A histidine sits near the middle of the binding site on this Helicobacter death-on-curing family protein, beside a hydrophobic patch bordered by glutamates. All structures and binding effects here are inferred by computation, not observed.

Target sequence: MFYLTLQEAIILHDEILEITQGLEGYSTERVGYLGSALENIQNDLYYPTLAEKCAHLMFACIKFHPFSDGNKRSSIYLAIHFLEANGVDTENFEKDFEDIVVFVAEDKVRKAELSEKIHRYTEK

Starting minibinder, 67 residues: NAKMERLAEEIRRAGEEGDLDRVIRLFLRFLILLRVAIREGVLTPEQRRHFERLAAEFNRMRRELRQ

Here is the predicted structure of the unmutated complex.
Amino acid sequence: MFYLTLQEAIILHDEILEITQGLEGYSTERVGYLGSALENIQNDLYYPTLAEKCAHLMFACIKFHPFSDGNKRSSIYLAIHFLEANGVDTENFEKDFEDIVVFVAEDKVRKAELSEKIHRYTEK
Amino acid sequence: NAKMERLAEEIRRAGEEGDLDRVIRLFLRFLILLRVAIREGVLTPEQRRHFERLAAEFNRMRRELRQ
């Protein structure tokens, strides 16, 4: 199983925000919560499936707000990186999840529901 | 797009070294930045074709190193 490092996530975030002309950077305190999520999803006891791992990664990026700007957008591209690295085709992922990440941020979609939506996406 | 070209050079070097893990990590970064750039409309058609060809090359490299 392939896993992102925190440094890779920060680099990717900053590069994405440069292209989209957003604010780069991160909170030194809150970025640690993203780092913890990236480590914790490696534990199959708590995150046994690719979908559960991906959902927790996205949830952490959205809810803990590690970055100065673009946390929802970055959550989508971090998920794409993770899924593609682990053999999942993500061709339509941005379109399929752009509204869902907003609902997660608004507490209208919970982590378990996000996990279910990712699971269905990965079943094809 | 100087950043994409530098990343492409890094991927080629990793491939020559046989470093599959580094190729995968750099390629996925390249792929994601390309998808973002296409969506934002910041590439000329020529740039888009150029970077899409590079992405195909790197995908083949990744597959070959896995063997």
């Amino acid at each position: 199983m392939f896993y992102l490092t925190l440094q890779e996530a920060i680099i990717l975030h900053d590069e994405i925000l440069e292209i989209t002309q957003g604010l780069e950077g991160y909170s030194t305190e809150r970025v640690g919560y993203l780092g913890s999520a990236l480590e914790n999803i490696q534990n199959d006891l708590y995150y046994p499936t690719l979908a559960e791992k991906c959902a927790h990664l996205m949830f952490a990026c959205i809810k803990f707000h590690p970055f100065s700007d673009g946390n929802k957008r970055s959550s989508i591209y971090l998920a794409i990186h993770f899924l593609e690295a682990n053999g999942v085709d993500t061709e339509n992922f941005e379109k399929d999840f752009e509204d869902i990440v907003v609902f997660v941020a608004e507490d209208k979609v919970r982590k378990a529901e996000l996990s279910e939506k990712i699971h269905r996406y990965t079943e094809k | 797009n100087a950043k994409m070209e530098r990343l492409a050079e890094e991927i080629r070097r990793a491939g020559e070294e046989g470093d599959l893990d580094r190729v995968i990590r750099l390629f996925l970064r390249f792929l994601i930045l390309l998808r973002v750039a296409i969506r934002e409309g910041v590439l000329t058609p020529e740039q888009r074709r150029h970077f899409e060809r590079l992405a195909a090359e790197f995908n083949r490299m990744r597959r070959e190193l896995r063997q």

That histidine is target H81. The binder's second helix crosses it and carries every substituted position unless noted otherwise. Each candidate is built on the baseline, the best design so far.

## Candidate 1

D19N+L28T changes a loop residue with no lasting contact and a leucine lying against target H81, E84 and A85. The binder is now predicted to bind more readily, and becomes the baseline. T28 keeps only H81, which gains a hydrogen bond to binder R25's backbone. N19 stays clear, so the smaller threonine may help the helix settle.

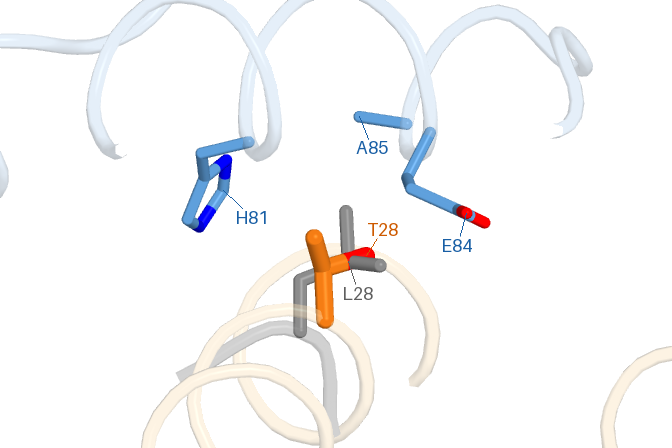
L28T, with the old side chain gray, the new one orange, and target H81, E84 and A85 blue. Throughout, dashed lines are the polar contacts of just the one model drawn; the text follows the consensus of the predictions, so the two can differ.

## Candidate 2

In I24L+R25K, the old isoleucine touches target F2 and A85, while the arginine pairs with target E8 and hydrogen-bonds to Y3's backbone and H81. The variant shows far poorer predicted binding. L24 loses A85, and K25 holds only E8, suggesting that charge alone is insufficient here.

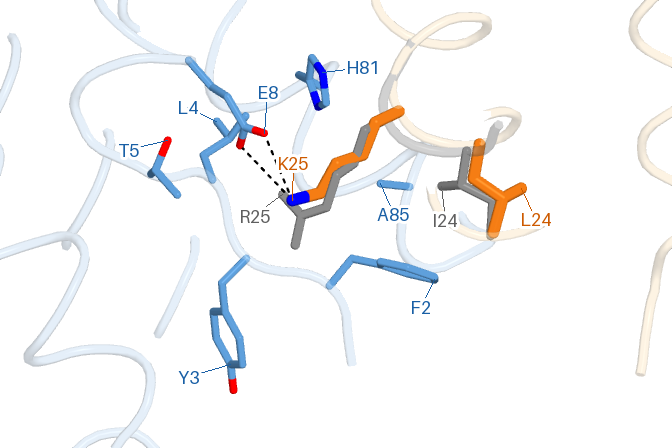
I24L+R25K beside target F2, Y3, E8, H81 and A85.

## Candidate 3

T28S+L33M+R39V alters the binder's contacts with target H81, with E15 and I19, and with E98, respectively. Honestly, the mutant looks like a step backward in the model. S28 and M33 keep their partners, but V39 loses the salt bridge, a plausible cost on an acidic surface.

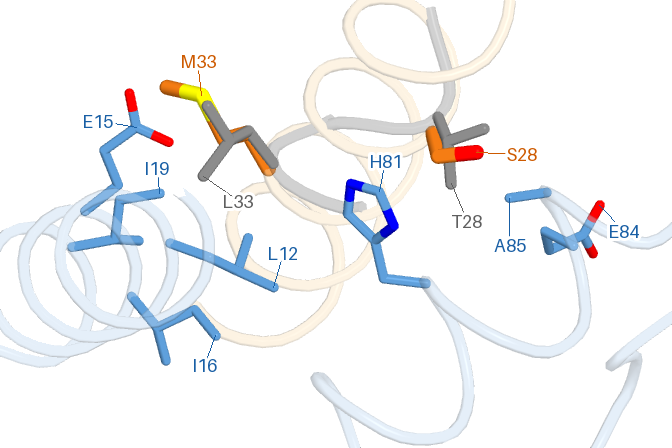
T28S+L33M near target E15, I19 and H81.

## Candidate 4

K3R+I24V+A37L replaces a first-helix lysine paired with target E18, the isoleucine on target F2 and A85, and an alanine grazing target I19. Per the model, this probably boosts affinity, and all three substitutions enter the baseline. R3 adds target E15 and L37 rests on I19, although V24 gives up F2 and binder L33 leaves I19. The longer side chains at 3 and 37 may account for the gain.

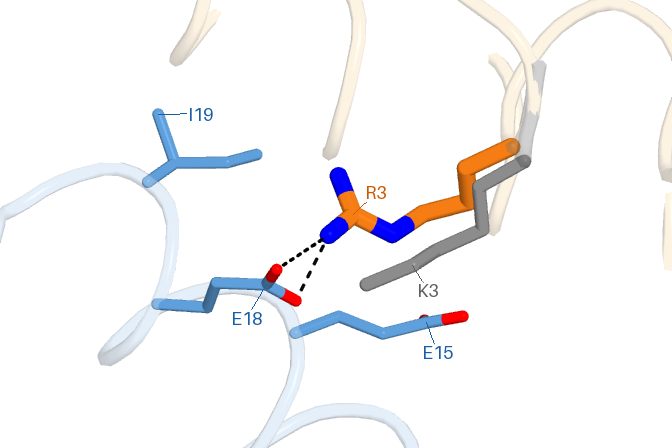
K3R beside target E15, E18 and I19.

## Candidate 5

T28M+L37V+E40L changes residues touching target H81, I19 and T20, respectively. Relative to the baseline, the predicted interaction is weaker. The binder sits differently, with M28 on target I16, I19, T20 and Y77, L40 on target F2, and V37 free. The added hydrophobic groups may favor a competing arrangement.

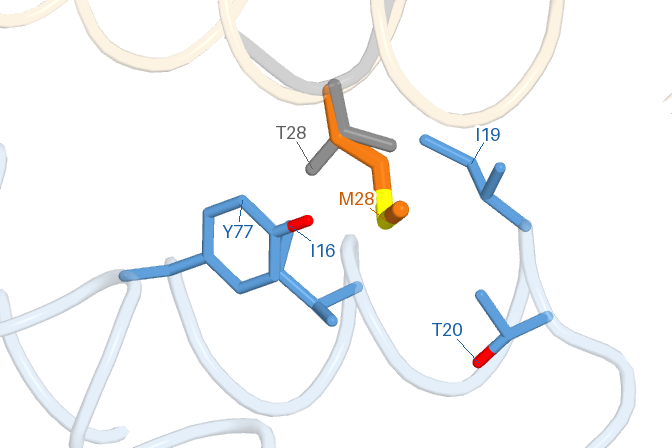
T28M near target I16, I19, T20 and Y77, with the old binder overlaid on the new pose.

## Candidate 6

T28I+V36L+R62E replaces the threonine on target H81, a valine on target I19 and Y77, and an unengaged third-helix arginine. The binder is now expected to bind less readily. It shifts, placing I28 on target I16, I19 and Y77 and L36 on target E84 and A85. Isoleucine lacks threonine's hydroxyl and may be drawn toward the hydrophobic patch.

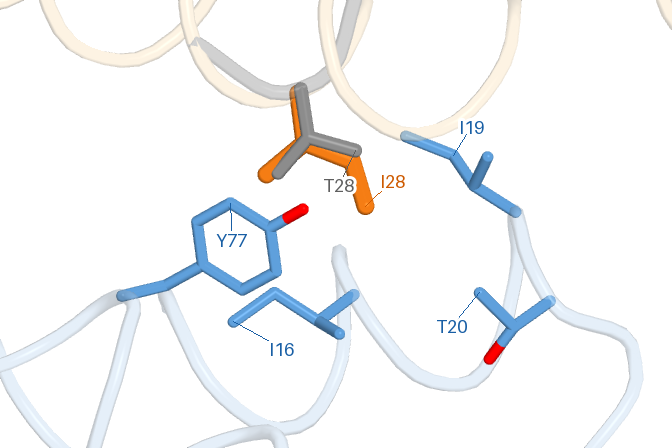
T28I near target I16, I19 and Y77, with the old binder overlaid on the new pose.

## Candidate 7

R3Q+R25A+R35G removes arginines paired with target E18, E8 and E84, respectively. The variant shows much poorer computed binding. The model cannot place it reliably, perhaps because so much charge complementarity disappears at once.

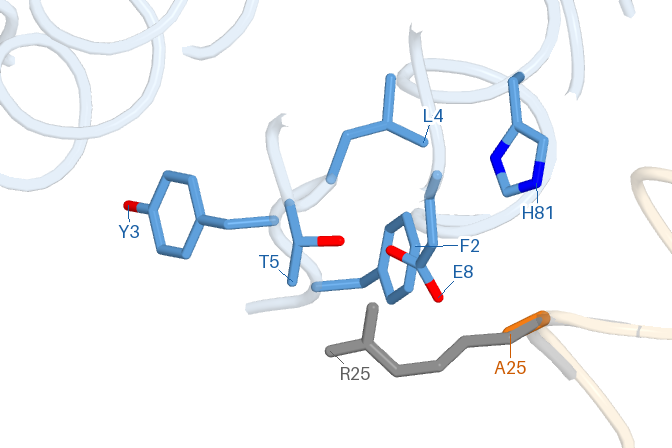
R25A overlaid on the baseline's pose, near target Y3, E8 and H81.

## Candidate 8

N1M+L31K+R66A changes the N-terminal residue and a leucine, neither in lasting contact, plus a third-helix arginine brushing target A85. This mutant looks like an improvement in the predictions and becomes the baseline. K31 takes over the salt bridge to target E84 from binder R35, which now lies against target I80. Binder R29 and V36 add target L12 and I16, respectively. With M1 and A66 unengaged, the lysine is the likeliest contributor, though it is not tested alone.

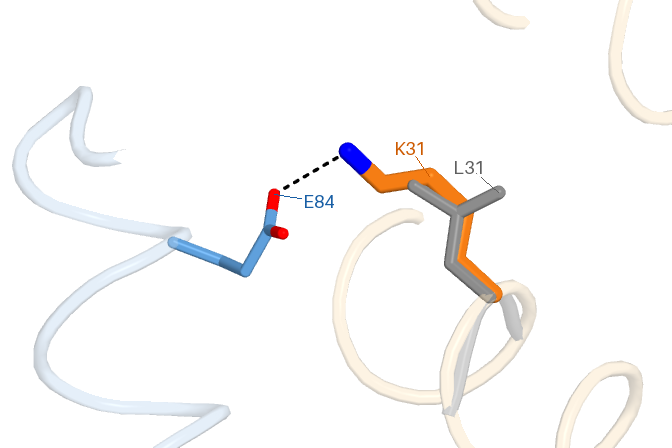
L31K beside target E84.

## Candidate 9

T28R+L37P+Q47T alters contacts with target H81 and I19, plus a third-helix residue off the interface. Per the model, affinity probably falls sharply. R28 touches target H81 and A85 and P37 keeps I19, but binder D21 and V24 leave target F2. Arginine may crowd the interface, and proline may distort the helix.

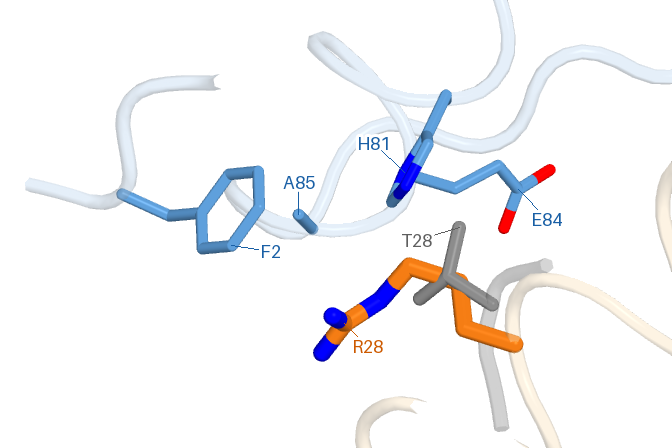
T28R among target F2, H81, E84 and A85.

## Candidate 10

R29N+I32Y replaces an arginine that crosses target I11 and L12 to pair with E15, and an isoleucine nestled among target L12, Y77, I80 and H81. Against the baseline, the modelled interaction is far weaker. No dependable placement emerges. Tyrosine may overfill the pocket, while asparagine lacks arginine's reach and charge.

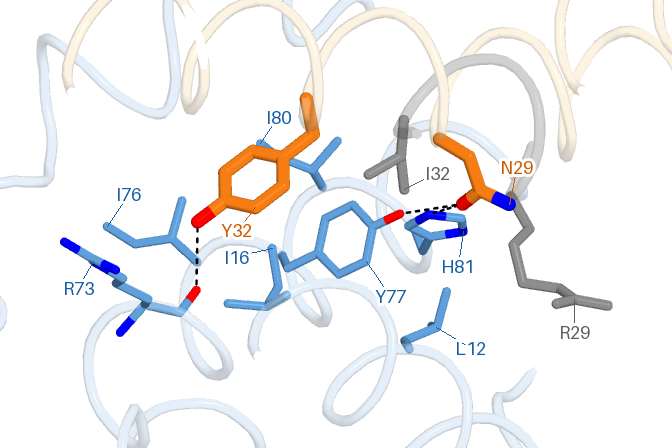
R29N+I32Y near target L12, Y77, I80 and H81.

## Candidate 11

D21E+R25Y changes an aspartate on target F2 and the arginine linked to target Y3, E8 and H81. The binder is predicted to bind about as before, so the baseline stays. E21 keeps F2, while Y25 lies against target L4 and E8 and retains the backbone bond to H81. Aromatic packing may offset the lost salt bridge and Y3 bond.

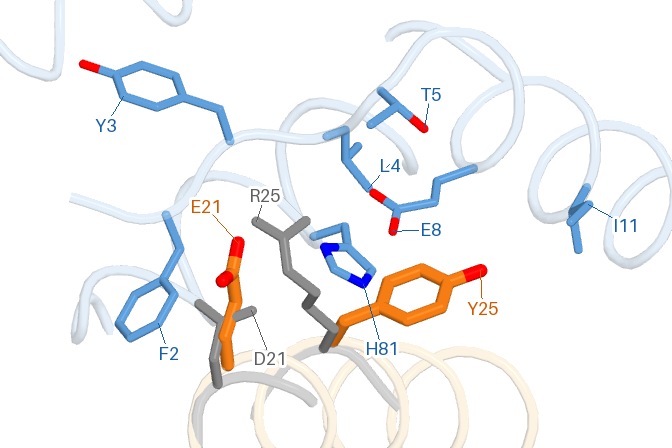
D21E+R25Y beside target F2, L4, E8 and H81.

## Candidate 12

R29E+V36F replaces the arginine paired with target E15 and the valine on target I16, I19 and Y77. The variant shows far poorer predicted binding. Its position on the target is uncertain, but glutamate could repel E15, and phenylalanine may be too large for the valine's space.

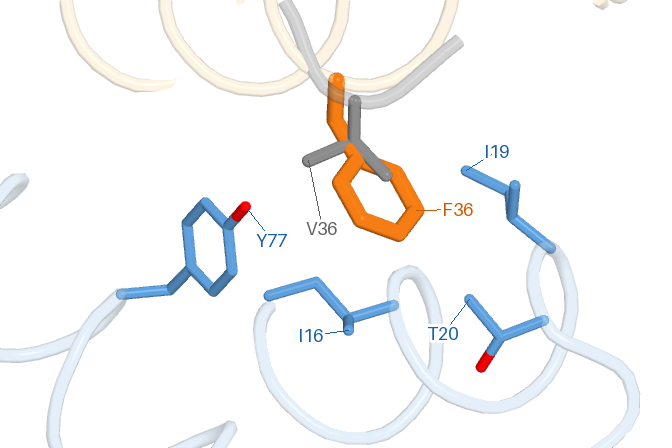
V36F near target I16, I19, T20 and Y77.

## Candidate 13

R3Y+R25L+L33N removes the arginine paired with target E15 and E18, the one paired with target E8, and a leucine on E15. Honestly, the modelled mutant looks like a long step backward. Y3 and N33 both touch target E15 and I19, while L25 contacts only target H81. These neutral contacts apparently cannot replace the salt bridges.

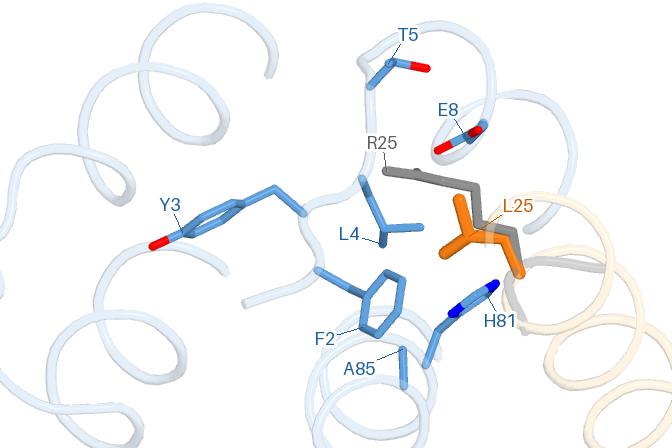
R25L near target Y3, E8 and H81.

## Candidate 14

R25N+R29F+R35H replaces arginines paired with target E8, E15 and E94, respectively. Per the model, this probably lowers affinity greatly. N25 hydrogen-bonds to target E8 and H81, F29 keeps target I11 and L12, and H35 only skims target Y77 and E94. Lost charge pairing is a likely cause.

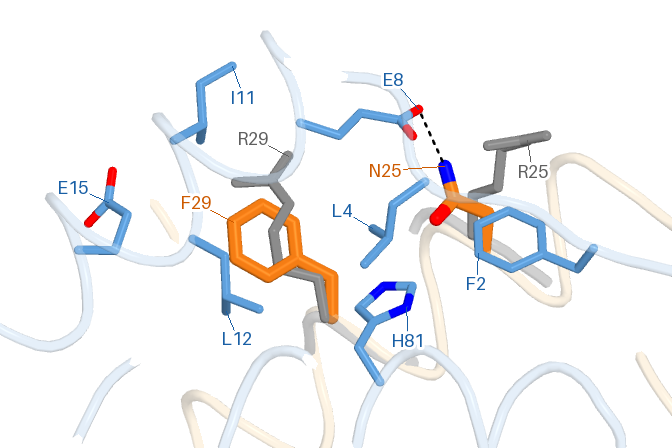
R25N+R29F near target E8, I11, L12, E15 and H81.

## Candidate 15

R29Y+V36M+L37W changes the arginine paired with target E15 and neighboring binder residues that share target I19. Relative to the baseline, the computed interaction is much weaker. M36 and W37 keep their partners, but Y29 trades E15 for target H81, and binder D21 and V24 leave target F2. The missing salt bridge and extra bulk may both contribute.

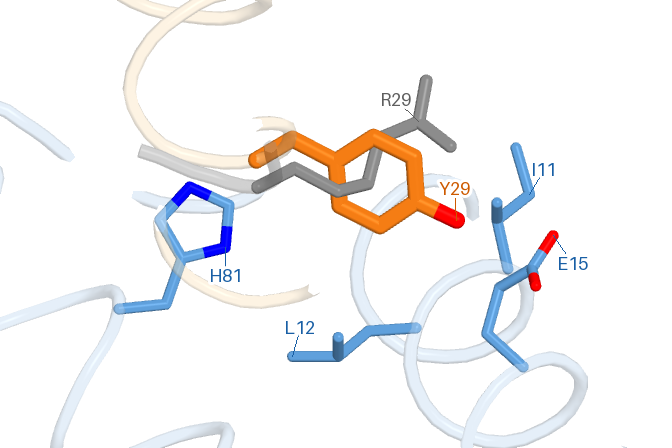
R29Y among target I11, L12, E15 and H81.

## Candidate 16

In R3T+R35Y+R39V, the first arginine pairs with target E15 and E18. The others share target E94, with R35 also hydrogen-bonded to target T90 and R39 to target Y77. The binder is now predicted to bind far less readily. T3 merely touches E15, Y35 meets Y77 and hydrogen-bonds to E94, and V39 disengages. The acidic border probably needs the positive charges.

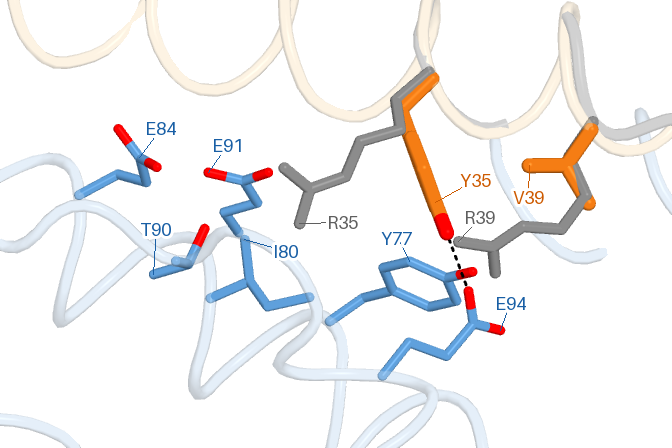
R35Y+R39V near target Y77, I80, T90 and E94.

## Candidate 17

V24F+R25V+R29L replaces the valine on target F2 and A85 and the arginines paired with target E8 and E15. The variant shows much poorer modelled binding. F24 keeps A85, V25 touches F2 and E8, and L29 reaches only target L12. These hydrophobic side chains seem poor partners for the glutamates.

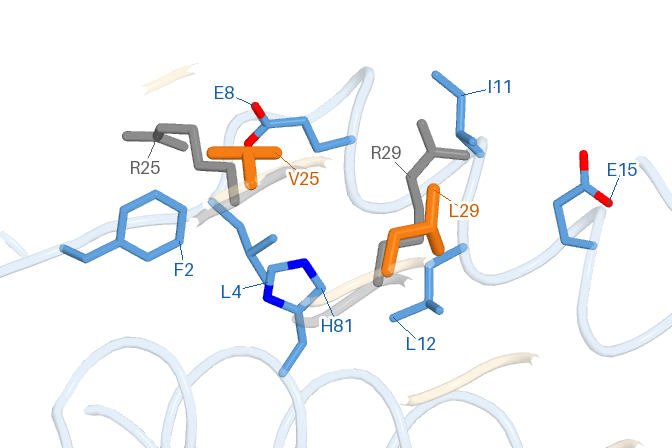
R25V+R29L near target F2, E8, L12 and E15.

## Candidate 18

R3Y+R39M changes the arginine paired with target E15 and E18 and the one linked to target Y77 and E94. In the predictions, this mutant looks like a major setback. Y3 hydrogen-bonds to E15 and touches target E18 and I19, while M39 rests on E94. Binder D21 and V24 also leave target F2. Touching the glutamates is apparently worth less than pairing with their charges.

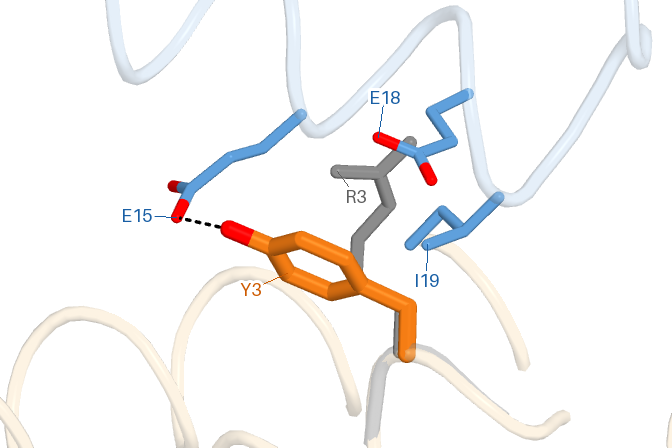
R3Y near target E15, E18 and I19, with the old binder overlaid on the new pose.

## Candidate 19

V24S+I32L+E40D alters the valine on target F2 and A85, the isoleucine among target L12, Y77, I80 and H81, and a glutamate on target I19 and T20. Compared with the baseline, the predicted interaction is far weaker. S24 disengages, L32 loses I80 and H81, and D40 pairs with target R73 instead. The lost packing probably outweighs that new salt bridge.

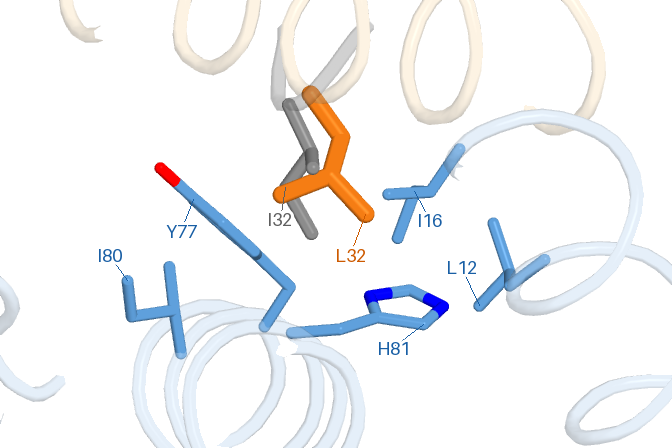
I32L among target L12, I16, Y77, I80 and H81.

## What the target wants

The best design is candidate 8, predicted to bind far better than the start. It carries N1M+K3R+D19N+I24V+L28T+L31K+A37L+R66A.

Final sequence: MARMERLAEEIRRAGEEGNLDRVVRLFTRFKILLRVLIREGVLTPEQRRHFERLAAEFNRMRRELAQ

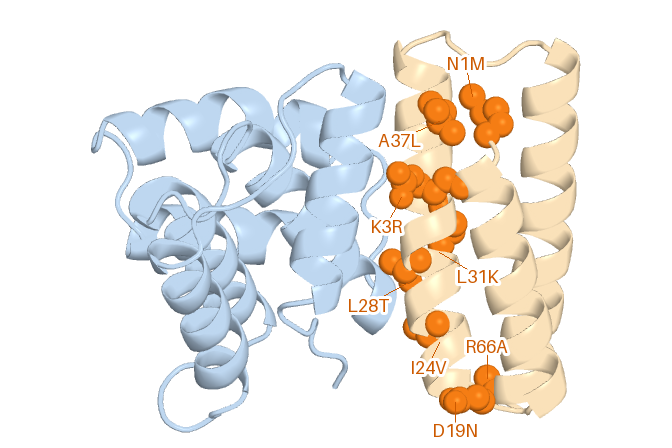
The final complex, with the target pale blue, the binder pale orange, and side chains that differ from the start as orange spheres.

The predictions favor a helix with a compact hydrophobic center. Binder I32 fits among target L12, Y77, I80 and H81, while binder V36 and L37 cover the patch around target I19. Small side chains suit binder positions 28 and 24, with threonine on target H81 and valine on target F2 and A85.

Around that center, they favor long, positive side chains: binder R3 for target E15 and E18, R25 for target E8, R29 for target E15, K31 for target E84, and R35 and R39 for target E94. Tyrosine appears tolerable at 25, at least alongside D21E.

Because the substitutions come in groups, each positional preference remains an inference. Taken together, the predictions advise against stripping or reversing the positive charges, enlarging the side chain at 28 or 36, reshaping the one at 32, or putting proline in the binding helix.